# Refining a three-sided contact: a helical minibinder on a bacterial NTF2-family protein

The target is a bacterial protein of the nuclear transport factor 2 family, possibly one domain of a longer chain. The binder is a 65-residue helical minibinder. All the structures and outcomes here are computed, and no experiment has yet tested them.

Target sequence: MTGSAPHGAGSIEADIDRKAIALEYLKRLDRGGDFFELFDEHIQFFFPKIGIVNGLDAVKAAFGKIASLLAGITHDYAYFNYVVNGDTVVVEGTSAGTTADGVEFRAGVTHAGRWCDVFEIRDGRIQRLFVYLDPDYAGKDTGRYPWMASTES

Starting binder sequence: MSKFIKRLLDIVETLPKEEQIEIAKELEKKYSLEELEEIFKEAIKHPGNINEFILYIQSAIRSKR

The predicted pose of the binder on its target:
Amino acid sequence: MTGSAPHGAGSIEADIDRKAIALEYLKRLDRGGDFFELFDEHIQFFFPKIGIVNGLDAVKAAFGKIASLLAGITHDYAYFNYVVNGDTVVVEGTSAGTTADGVEFRAGVTHAGRWCDVFEIRDGRIQRLFVYLDPDYAGKDTGRYPWMASTES
Amino acid sequence: MSKFIKRLLDIVETLPKEEQIEIAKELEKKYSLEELEEIFKEAIKHPGNINEFILYIQSAIRSKR
Repeated sequence: MTGSAPHGAGSIEADIDRKAIALEYLKRLDRGGDFFELFDEHIQFFFPKIGIVNGLDAVKAAFGKIASLLAGITHDYAYFNYVVNGDTVVVEGTSAGTTADGVEFRAGVTHAGRWCDVFEIRDGRIQRLFVYLDPDYAGKDTGRYPWMASTES
Repeated sequence: MSKFIKRLLDIVETLPKEEQIEIAKELEKKYSLEELEEIFKEAIKHPGNINEFILYIQSAIRSKR
């Protein structure tokens, strides 16, 4: 490939490039790599219970707090569901891991581990990352929900 | 091209087999025989499970020869 102007208007290539940046973020997150390199200086980030955080320095601090909840996490890279429109990439999937205090979680087995990340990606950098998931990985708050409290097995 | 192909194959690995076939069909429509051969060469080296993609690309190459 020449790597020149978009081939045939370039929609598939541009979509692949954006998806690849989103996937690289998840891989670096799981492997302890520097995923902050993928972020724009003015990134806007959302995480449940933290809220919206603006700018790379503040986002780094937020990730530090999130990381303190976990001993490890692995995202399940097979069977992602992608929805793409222009700069926006939505990725839905599953994960498994262990909390910092030793509680295991796994989508489909425990209540936690299903996630949805909404990215805006321009100029090879993540401009916006809104993360939608249940942040109670350990299940400390699950007893208050009537659809969970009814299980006795 | 080499960077794009690596990105492409990493994405294909995350797709169910039906979608692996769909993206391969889109590439067949847009890309030349030489481009598809380059993609195939890298795809057979790829460590992830992209078998449906590989099979379709191989078939597409045979059709264009």

The binder sits against two kinds of target surface. One is helical and offers greasy residues (Ile12, Ile16, Ala20, Leu23) interspersed with charged ones (Glu13, Asp17, Lys19, Lys27). The other is a strand and loop region rich in aromatics: Tyr77, Tyr79, Phe80 and Tyr82.

Binder helix 1 does much of the work. Phe4, Leu8 and Ile11 lie against target Ile16, with Phe4 also on Glu13 and Ile11 reaching Lys19, Ala20 and Leu23. Arg7 forms a salt bridge with target Asp17. Thr14 hydrogen-bonds to Tyr82, and Leu15, in the loop that follows, covers the same tyrosine. From binder helix 2, Ile23 meets target Ile16, while Leu27 and Lys30 meet Ile12. Tyr31, in the next loop, hydrogen-bonds to target Glu13.

Each mutant below is built from the best design so far and compared with it.

## Glu26 to Asn, Glu38 to Asp

This mutant pairs a swap in binder helix 2, Glu26 to Asn, with one in helix 3, Glu38 to Asp. It is inferior by the score, so the starting design stays in place. Glu26 only grazes target Ile12, and Asn26 has no lasting contact at all. Position 38 is away from the target before and after. The whole binder also settles differently, and these contacts alone don't explain why.

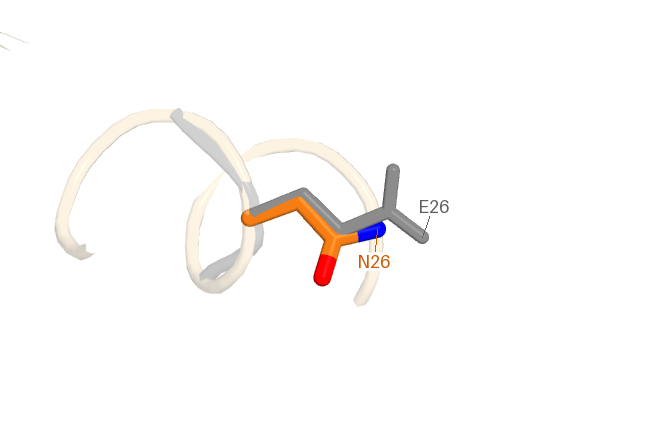
Close-up of Glu26 to Asn, with the old side chain in gray, the new one in orange and the old binder laid onto the new pose; no target residue is close enough to be drawn. The close-ups each come from a single predicted structure, whose polar contacts are dashed; the text goes by what most predictions agree on, which may be fewer bonds.

## Ile11 to Val, Asn51 to Lys

Here Ile11 to Val, in binder helix 1, is joined by Asn51 to Lys in helix 4. By the score the mutant is far superior, and it becomes the best design so far, carrying both swaps forward. Val11 keeps target Ile16, Lys19 and Ala20 but gives up Leu23. Position 51 has no steady contact in either version, while binder Lys30 gains target Glu13. A plausible reason is that the smaller valine fits this helical surface more easily, though the two swaps aren't separated.

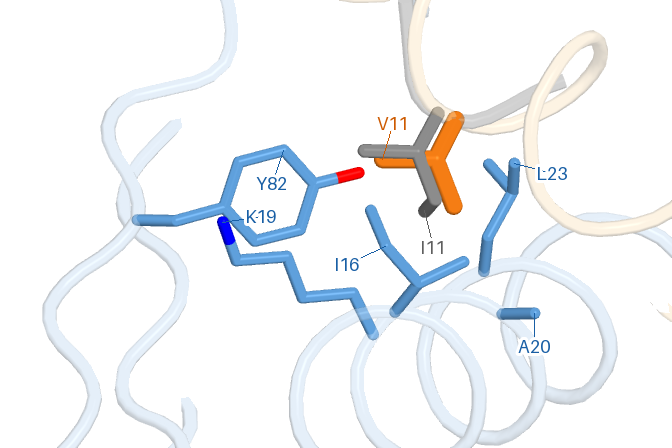
Close-up of Ile11 to Val beside target residues Ile16, Lys19, Ala20, Leu23 and Tyr82.

## Asp10 to Asn, Val11 to Ile, Glu26 to Tyr, Glu35 to Gln

Four swaps come together: Asp10 to Asn and Val11 to Ile in helix 1, Glu26 to Tyr in helix 2, and Glu35 to Gln in helix 3. The mutant is far inferior by the score and is dropped. Beforehand, Asp10 brushes target Leu23 and Lys27, Val11 covers Ile16, Lys19 and Ala20, and Glu26 rests on Ile12; Glu35 is uninvolved. Afterwards the model can't place the binder reliably, so there are no new contacts to read. Losing the negative charge near Lys27 may contribute, but no single swap can be blamed.

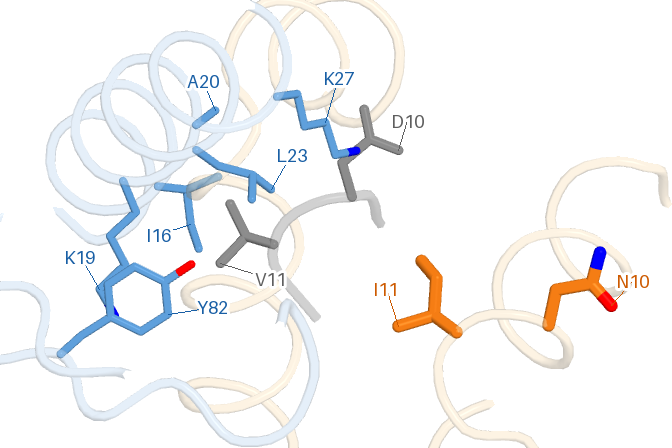
Close-up of Val11 to Ile and Asp10 to Asn, laid onto the earlier design's pose, with target residues Ile16, Lys19, Ala20, Leu23, Lys27 and Tyr82.

## Glu19 to Gln, Leu27 to Met

Both swaps fall in binder helix 2: Glu19 to Gln and Leu27 to Met. The result is inferior by the score, and the best design so far is unchanged. Gln19 picks up a light touch on target Asn81, where Glu19 had nothing steady. Met27 still covers Ile12, as Leu27 did. The visible losses are elsewhere: Val11 leaves Ile16, and Tyr31 no longer packs against Glu13. Why these swaps should disturb those residues isn't clear from the contacts.

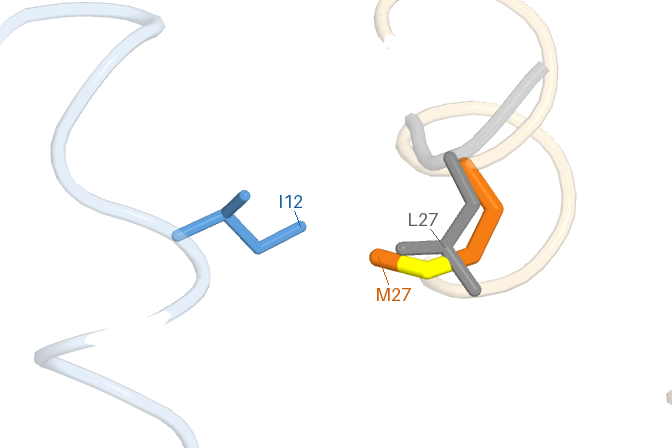
Close-up of Leu27 to Met beside target Ile12.

## Arg7 to Lys, Ile23 to Leu, Glu26 to Phe, Leu33 to Ile

This mutant combines Arg7 to Lys in helix 1, Ile23 to Leu and Glu26 to Phe in helix 2, and Leu33 to Ile in helix 3. By the score it is inferior, and none of the four is kept. Yet Lys7 preserves both the salt bridge with target Asp17 and the contact with Ala20, as expected when one positive charge replaces another. Leu23 sits more firmly on Ile12 and Ile16, and Phe26 stays on Ile12, but Leu27 loses that same isoleucine. Position 33 touches nothing steadily. The contact list doesn't account for the drop.

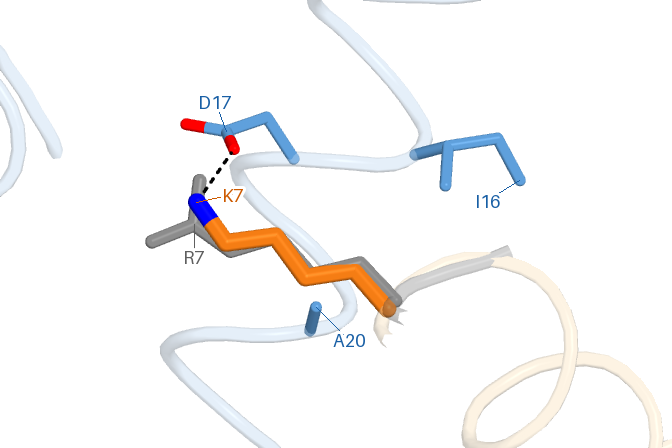
Close-up of Arg7 to Lys beside target residues Ile16, Asp17 and Ala20.

## Phe4 to Lys, Arg7 to Tyr, Leu8 to Glu, Lys30 to His

Three swaps change helix 1, Phe4 to Lys, Arg7 to Tyr and Leu8 to Glu, and a fourth, Lys30 to His, changes helix 2. The mutant is far inferior by the score, and the best design so far remains. Originally Phe4 covers target Glu13 and Ile16, Leu8 covers Ile16, Arg7 pairs with Asp17, and Lys30 pairs with Glu13. The model of the mutant gives no dependable placement. Putting charges where greasy side chains met Ile16 probably hurts, though the four effects can't be separated.

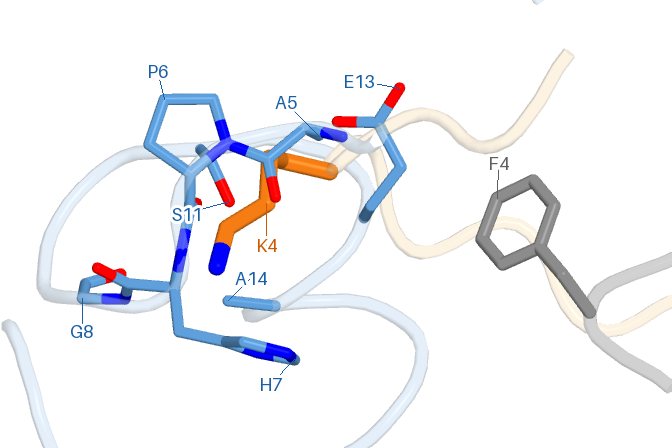
Close-up of Phe4 to Lys, laid onto the earlier design's pose, with target residues Ala5, Pro6, His7, Gly8, Ser11, Glu13 and Ala14.

## Met1 to Leu, Arg7 to Lys, Ile23 to Val, Glu35 to Tyr

The swaps are Met1 to Leu at the start of the chain, Arg7 to Lys in helix 1, Ile23 to Val in helix 2 and Glu35 to Tyr in helix 3. Together they are far inferior by the score, and nothing carries forward. Met1 and Glu35 have no steady target contact beforehand, Ile23 only skims Ile12 and Ile16, and Arg7 holds Asp17. The mutant's position on the target is uncertain. Since lysine keeps the charge at position 7, that swap seems an unlikely sole cause, but the contacts can't settle it.

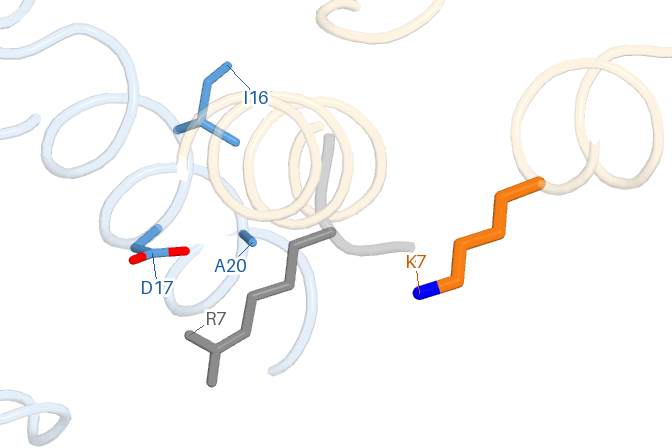
Close-up of Arg7 to Lys, laid onto the earlier design's pose, with target residues Ile16, Asp17 and Ala20.

## Arg7 to Tyr, Leu8 to Met

Two neighbors in helix 1 change: Arg7 to Tyr and Leu8 to Met. This mutant is also far inferior by the score, and the best design so far holds. Arg7 had bridged to target Asp17 and lain on Ala20, while Leu8 covered Ile16. No trustworthy arrangement emerges for the replacements. Tyrosine has no positive charge to offer Asp17, which is a likely part of the problem, though Met8 may share in it.

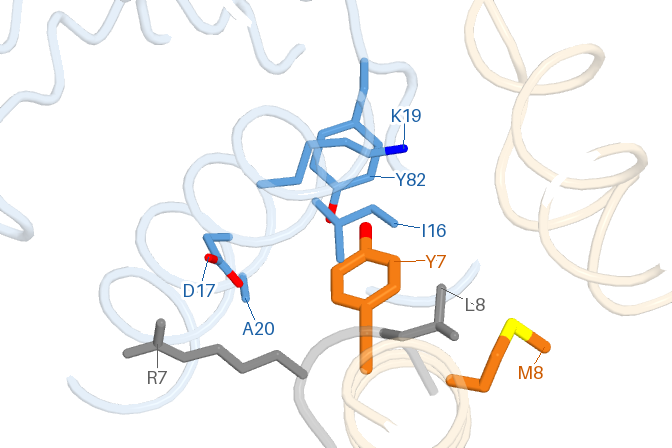
Close-up of Arg7 to Tyr and Leu8 to Met, with target residues Ile16, Asp17, Lys19, Ala20 and Tyr82.

## Arg7 to Glu

A single swap in helix 1, Arg7 to Glu, makes a mutant that is far inferior by the score; Arg7 stays. The arginine's salt bridge with target Asp17 and its contact with Ala20 both vanish, Glu7 has no lasting contact, and the binder takes up a different pose. The likely reason is simple: two negative charges repel. With only one swap made, the effect belongs to position 7.

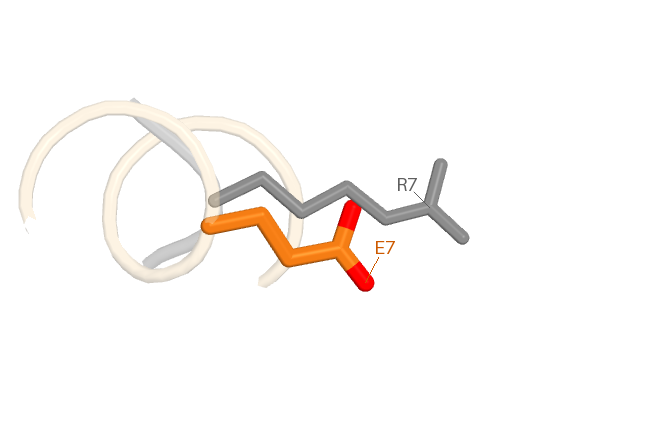
Close-up of Arg7 to Glu, with the old binder laid onto the new pose; no target residue is close enough to be drawn.

## Phe4 to Tyr

Phe4 to Tyr, also in helix 1, adds just one hydroxyl group. By the score the mutant is far inferior, so phenylalanine is retained. Tyr4 still covers target Glu13 and Ile16, exactly as Phe4 did, but Val11 loses its hold on Ile16. The added polarity may suit this partly greasy spot poorly, although the contacts show little that would explain so large a drop.

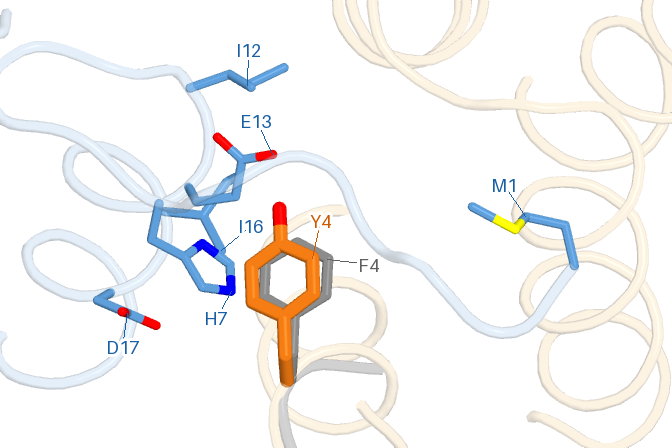
Close-up of Phe4 to Tyr, with target residues Met1, His7, Ile12, Glu13, Ile16 and Asp17.

## Val11 to Ile, Thr14 to Ser, Glu19 to Lys, Lys30 to Asn

Helix 1 receives Val11 to Ile and Thr14 to Ser; helix 2 receives Glu19 to Lys and Lys30 to Asn. The mutant is far inferior by the score and isn't adopted. Thr14 is well connected beforehand, lying on target Leu23, Tyr77 and Phe80, hydrogen-bonding to Tyr82, and sharing backbone hydrogen bonds with Tyr79 and Phe80. Lys30 pairs with Glu13, and Glu19 is idle. The new pose is too uncertain to interpret. Asparagine can't replace lysine's charge opposite Glu13, one possible factor among four.

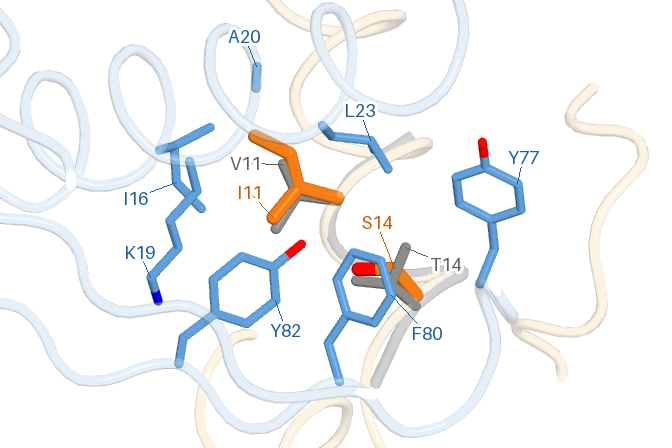
Close-up of Thr14 to Ser and Val11 to Ile, laid onto the earlier design's pose, with target residues Ile16, Lys19, Ala20, Leu23, Tyr77, Phe80 and Tyr82.

## Leu15 to Met

In the loop after helix 1, Leu15 to Met gives a mutant that is neither superior nor inferior by the score: the two are about level, and leucine stays. Met15 keeps target Tyr82 and adds Lys19, while Val11 loses Ile16. Both side chains are greasy and similar in size, which probably explains why one can stand in for the other.

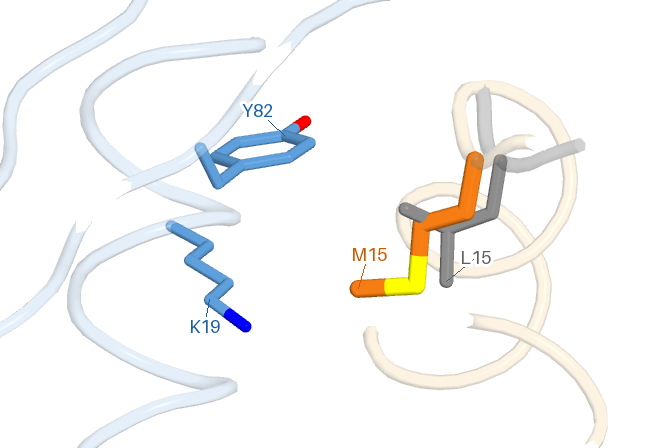
Close-up of Leu15 to Met beside target residues Lys19 and Tyr82.

## Leu15 to Tyr, Glu22 to Lys

The same loop position now takes Leu15 to Tyr, alongside Glu22 to Lys in helix 2. Far inferior by the score, the mutant is set aside. Leu15 lies on target Tyr82 beforehand, and Glu22 has no steady contact. What Tyr15 does is unknown, because the model is unsure of the pose. Tyrosine's bulk may be hard to fit here, but Lys22 can't be excluded as the cause.

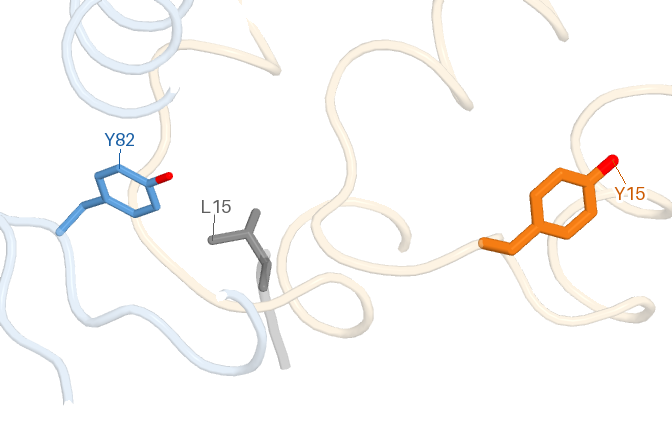
Close-up of Leu15 to Tyr, laid onto the earlier design's pose, with target Tyr82.

## Val11 to Leu, Ile23 to Leu

Leucine enters twice, as Val11 to Leu in helix 1 and Ile23 to Leu in helix 2. The mutant is far inferior by the score, and both original residues remain. Val11 had covered target Ile16, Lys19 and Ala20; Ile23 had only skimmed Ile12 and Ile16. The model commits to no clear pose. A larger side chain at position 11 may crowd the surface, though the paired swap leaves that open.

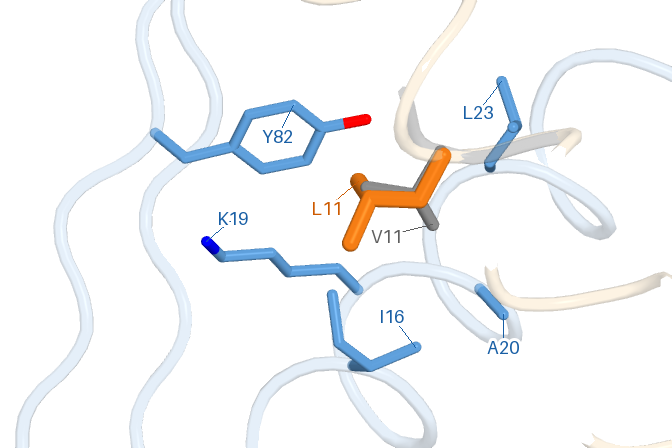
Close-up of Val11 to Leu, laid onto the earlier design's pose, with target residues Ile16, Lys19, Ala20, Leu23 and Tyr82.

## Lys17 to Pro

At the start of helix 2, Lys17 to Pro is made alone. The mutant is superior by the score and becomes the best design so far, with Pro17 carried forward. Lys17 had no steady partner, whereas Pro17 lies against target Tyr79. Proline's compact, greasy ring probably suits an aromatic neighbor better than a charged lysine does.

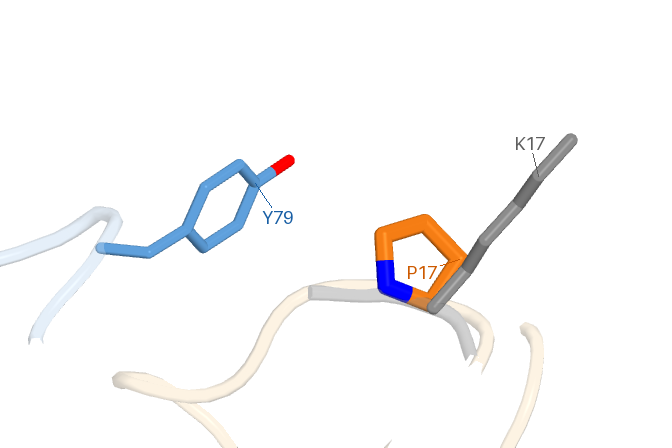
Close-up of Lys17 to Pro beside target Tyr79.

## Arg7 to Lys, Ile23 to Gln, Phe40 to Asp, Gln58 to Lys

Four helices each take one swap: Arg7 to Lys, Ile23 to Gln, Phe40 to Asp and Gln58 to Lys. The mutant is superior by the score, so all four join the best design so far. Lys7 keeps target Asp17 and Ala20. Ile23 had rested on Ile16; Gln23 lightly touches Ile12, Ile16 and Lys19. Positions 40 and 58 have no steady contact either way, and Lys30 moves from Glu13 to Ile12. Retaining the positive charge at position 7 fits the result, but the source of the gain is unresolved.

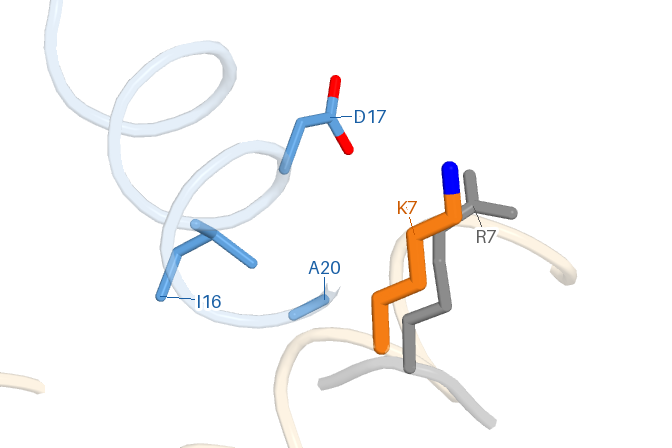
Close-up of Arg7 to Lys beside target residues Ile16, Asp17 and Ala20.

## Asp10 to Tyr, Val11 to Trp, Pro17 to Ile, Tyr31 to Arg

This mutant joins Asp10 to Tyr and Val11 to Trp in helix 1, Pro17 to Ile in helix 2, and Tyr31 to Arg in the following loop. It is far inferior by the score, and the best design so far stands. Val11 now also reaches target Tyr82, Pro17 covers Tyr79, and Tyr31 packs against and hydrogen-bonds to Glu13. None of the replacements can be located with confidence. Tryptophan is much larger than valine and may not fit, but it is one suspect of four.

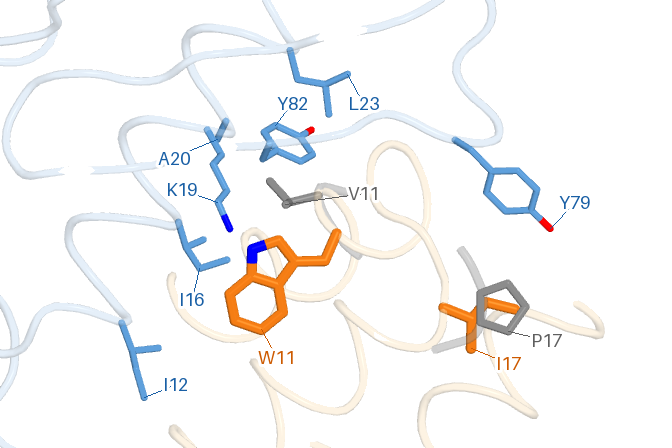
Close-up of Val11 to Trp and Pro17 to Ile, laid onto the earlier design's pose, with target residues Ile12, Ile16, Lys19, Ala20, Leu23, Tyr79 and Tyr82.

## Asp10 to Val, Leu15 to Met

Asp10 to Val in helix 1 is paired with Leu15 to Met in the loop beyond. By the score the mutant is far inferior, and neither swap is kept. Asp10 lightly touches target Leu23 and Lys27, and Leu15 covers Tyr82. The mutant's pose isn't resolved. Because Leu15 to Met alone was about neutral in an earlier background, suspicion leans toward losing the negative charge near Lys27, without proof.

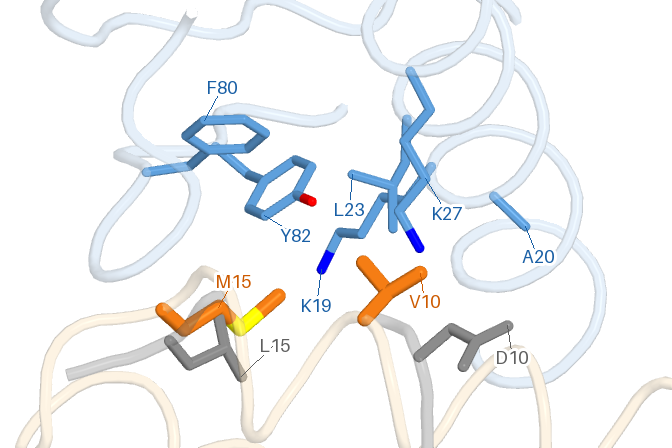
Close-up of Asp10 to Val and Leu15 to Met, laid onto the earlier design's pose, with target residues Lys19, Ala20, Leu23, Lys27, Phe80 and Tyr82.

## Val11 to Ile, Tyr31 to Phe, Ser32 to Thr, Ile44 to Met

The swaps are Val11 to Ile in helix 1, Tyr31 to Phe and Ser32 to Thr in the loop after helix 2, and Ile44 to Met in helix 3. The mutant is far inferior by the score and goes no further. Ser32 and Ile44 have no steady target contact beforehand, but Tyr31 hydrogen-bonds to Glu13. Again the model finds no reliable pose. Phenylalanine lacks the hydroxyl needed for a side-chain hydrogen bond, a possible contributor alongside the bulkier Ile11.

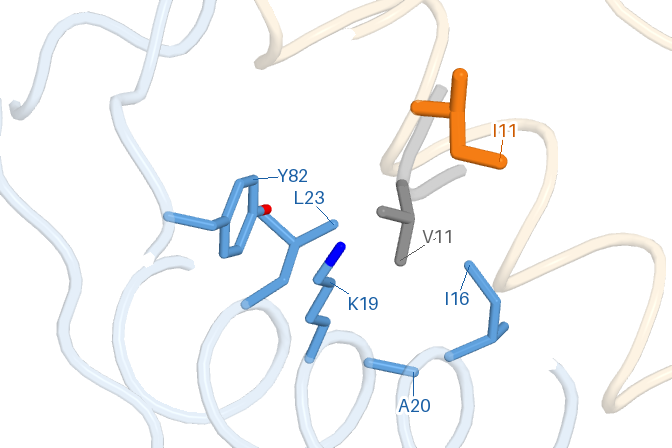
Close-up of Val11 to Ile, laid onto the earlier design's pose, with target residues Ile16, Lys19, Ala20, Leu23 and Tyr82.

## The best design overall

The best design overall is the mutant that brought in Lys7, Gln23, Asp40 and Lys58, on top of Val11, Lys51 and Pro17. It is far superior to the starting design by the score, and its modeled interface is confident.

Final binder sequence: MSKFIKKLLDVVETLPPEEQIEQAKELEKKYSLEELEEIDKEAIKHPGNIKEFILYIKSAIRSKR

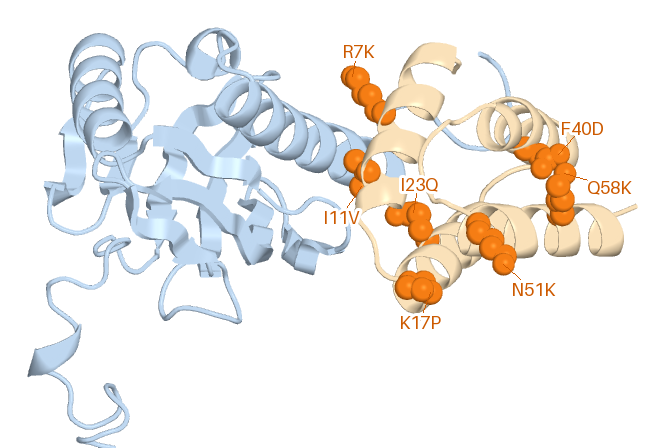
The whole final complex, with the target in pale blue, the binder in pale orange and the side chains that differ from the start as orange spheres.

## What this target wants from a binder

The predictions favor a greasy face on binder helix 1 against target Ile16, with Phe4, Leu8 and Val11 as its core. Keep phenylalanine at position 4, since even tyrosine scores far lower there. Keep position 11 small: every mutant with isoleucine, leucine or tryptophan there in place of valine fares far worse, though always with other swaps alongside.

Position 7 needs a positive charge for target Asp17. Lysine can serve as well as arginine in forming that contact, while glutamate is strongly disfavored. Leave Asp10 alone as a precaution, because all three mutants that replace it do badly, never in isolation.

Around the target's aromatics, the predictions favor compact, greasy side chains: leucine or methionine at position 15 over Tyr82, and proline at 17 against Tyr79. Thr14 and Tyr31 are worth keeping for their hydrogen bonds to Tyr82 and Glu13, although their replacements were tried only in groups. Position 23 is more open, as glutamine appears in the best design. The clearest things to avoid are a negative charge facing Asp17 and added polarity at position 4; extra bulk at position 11 is a strong suspicion.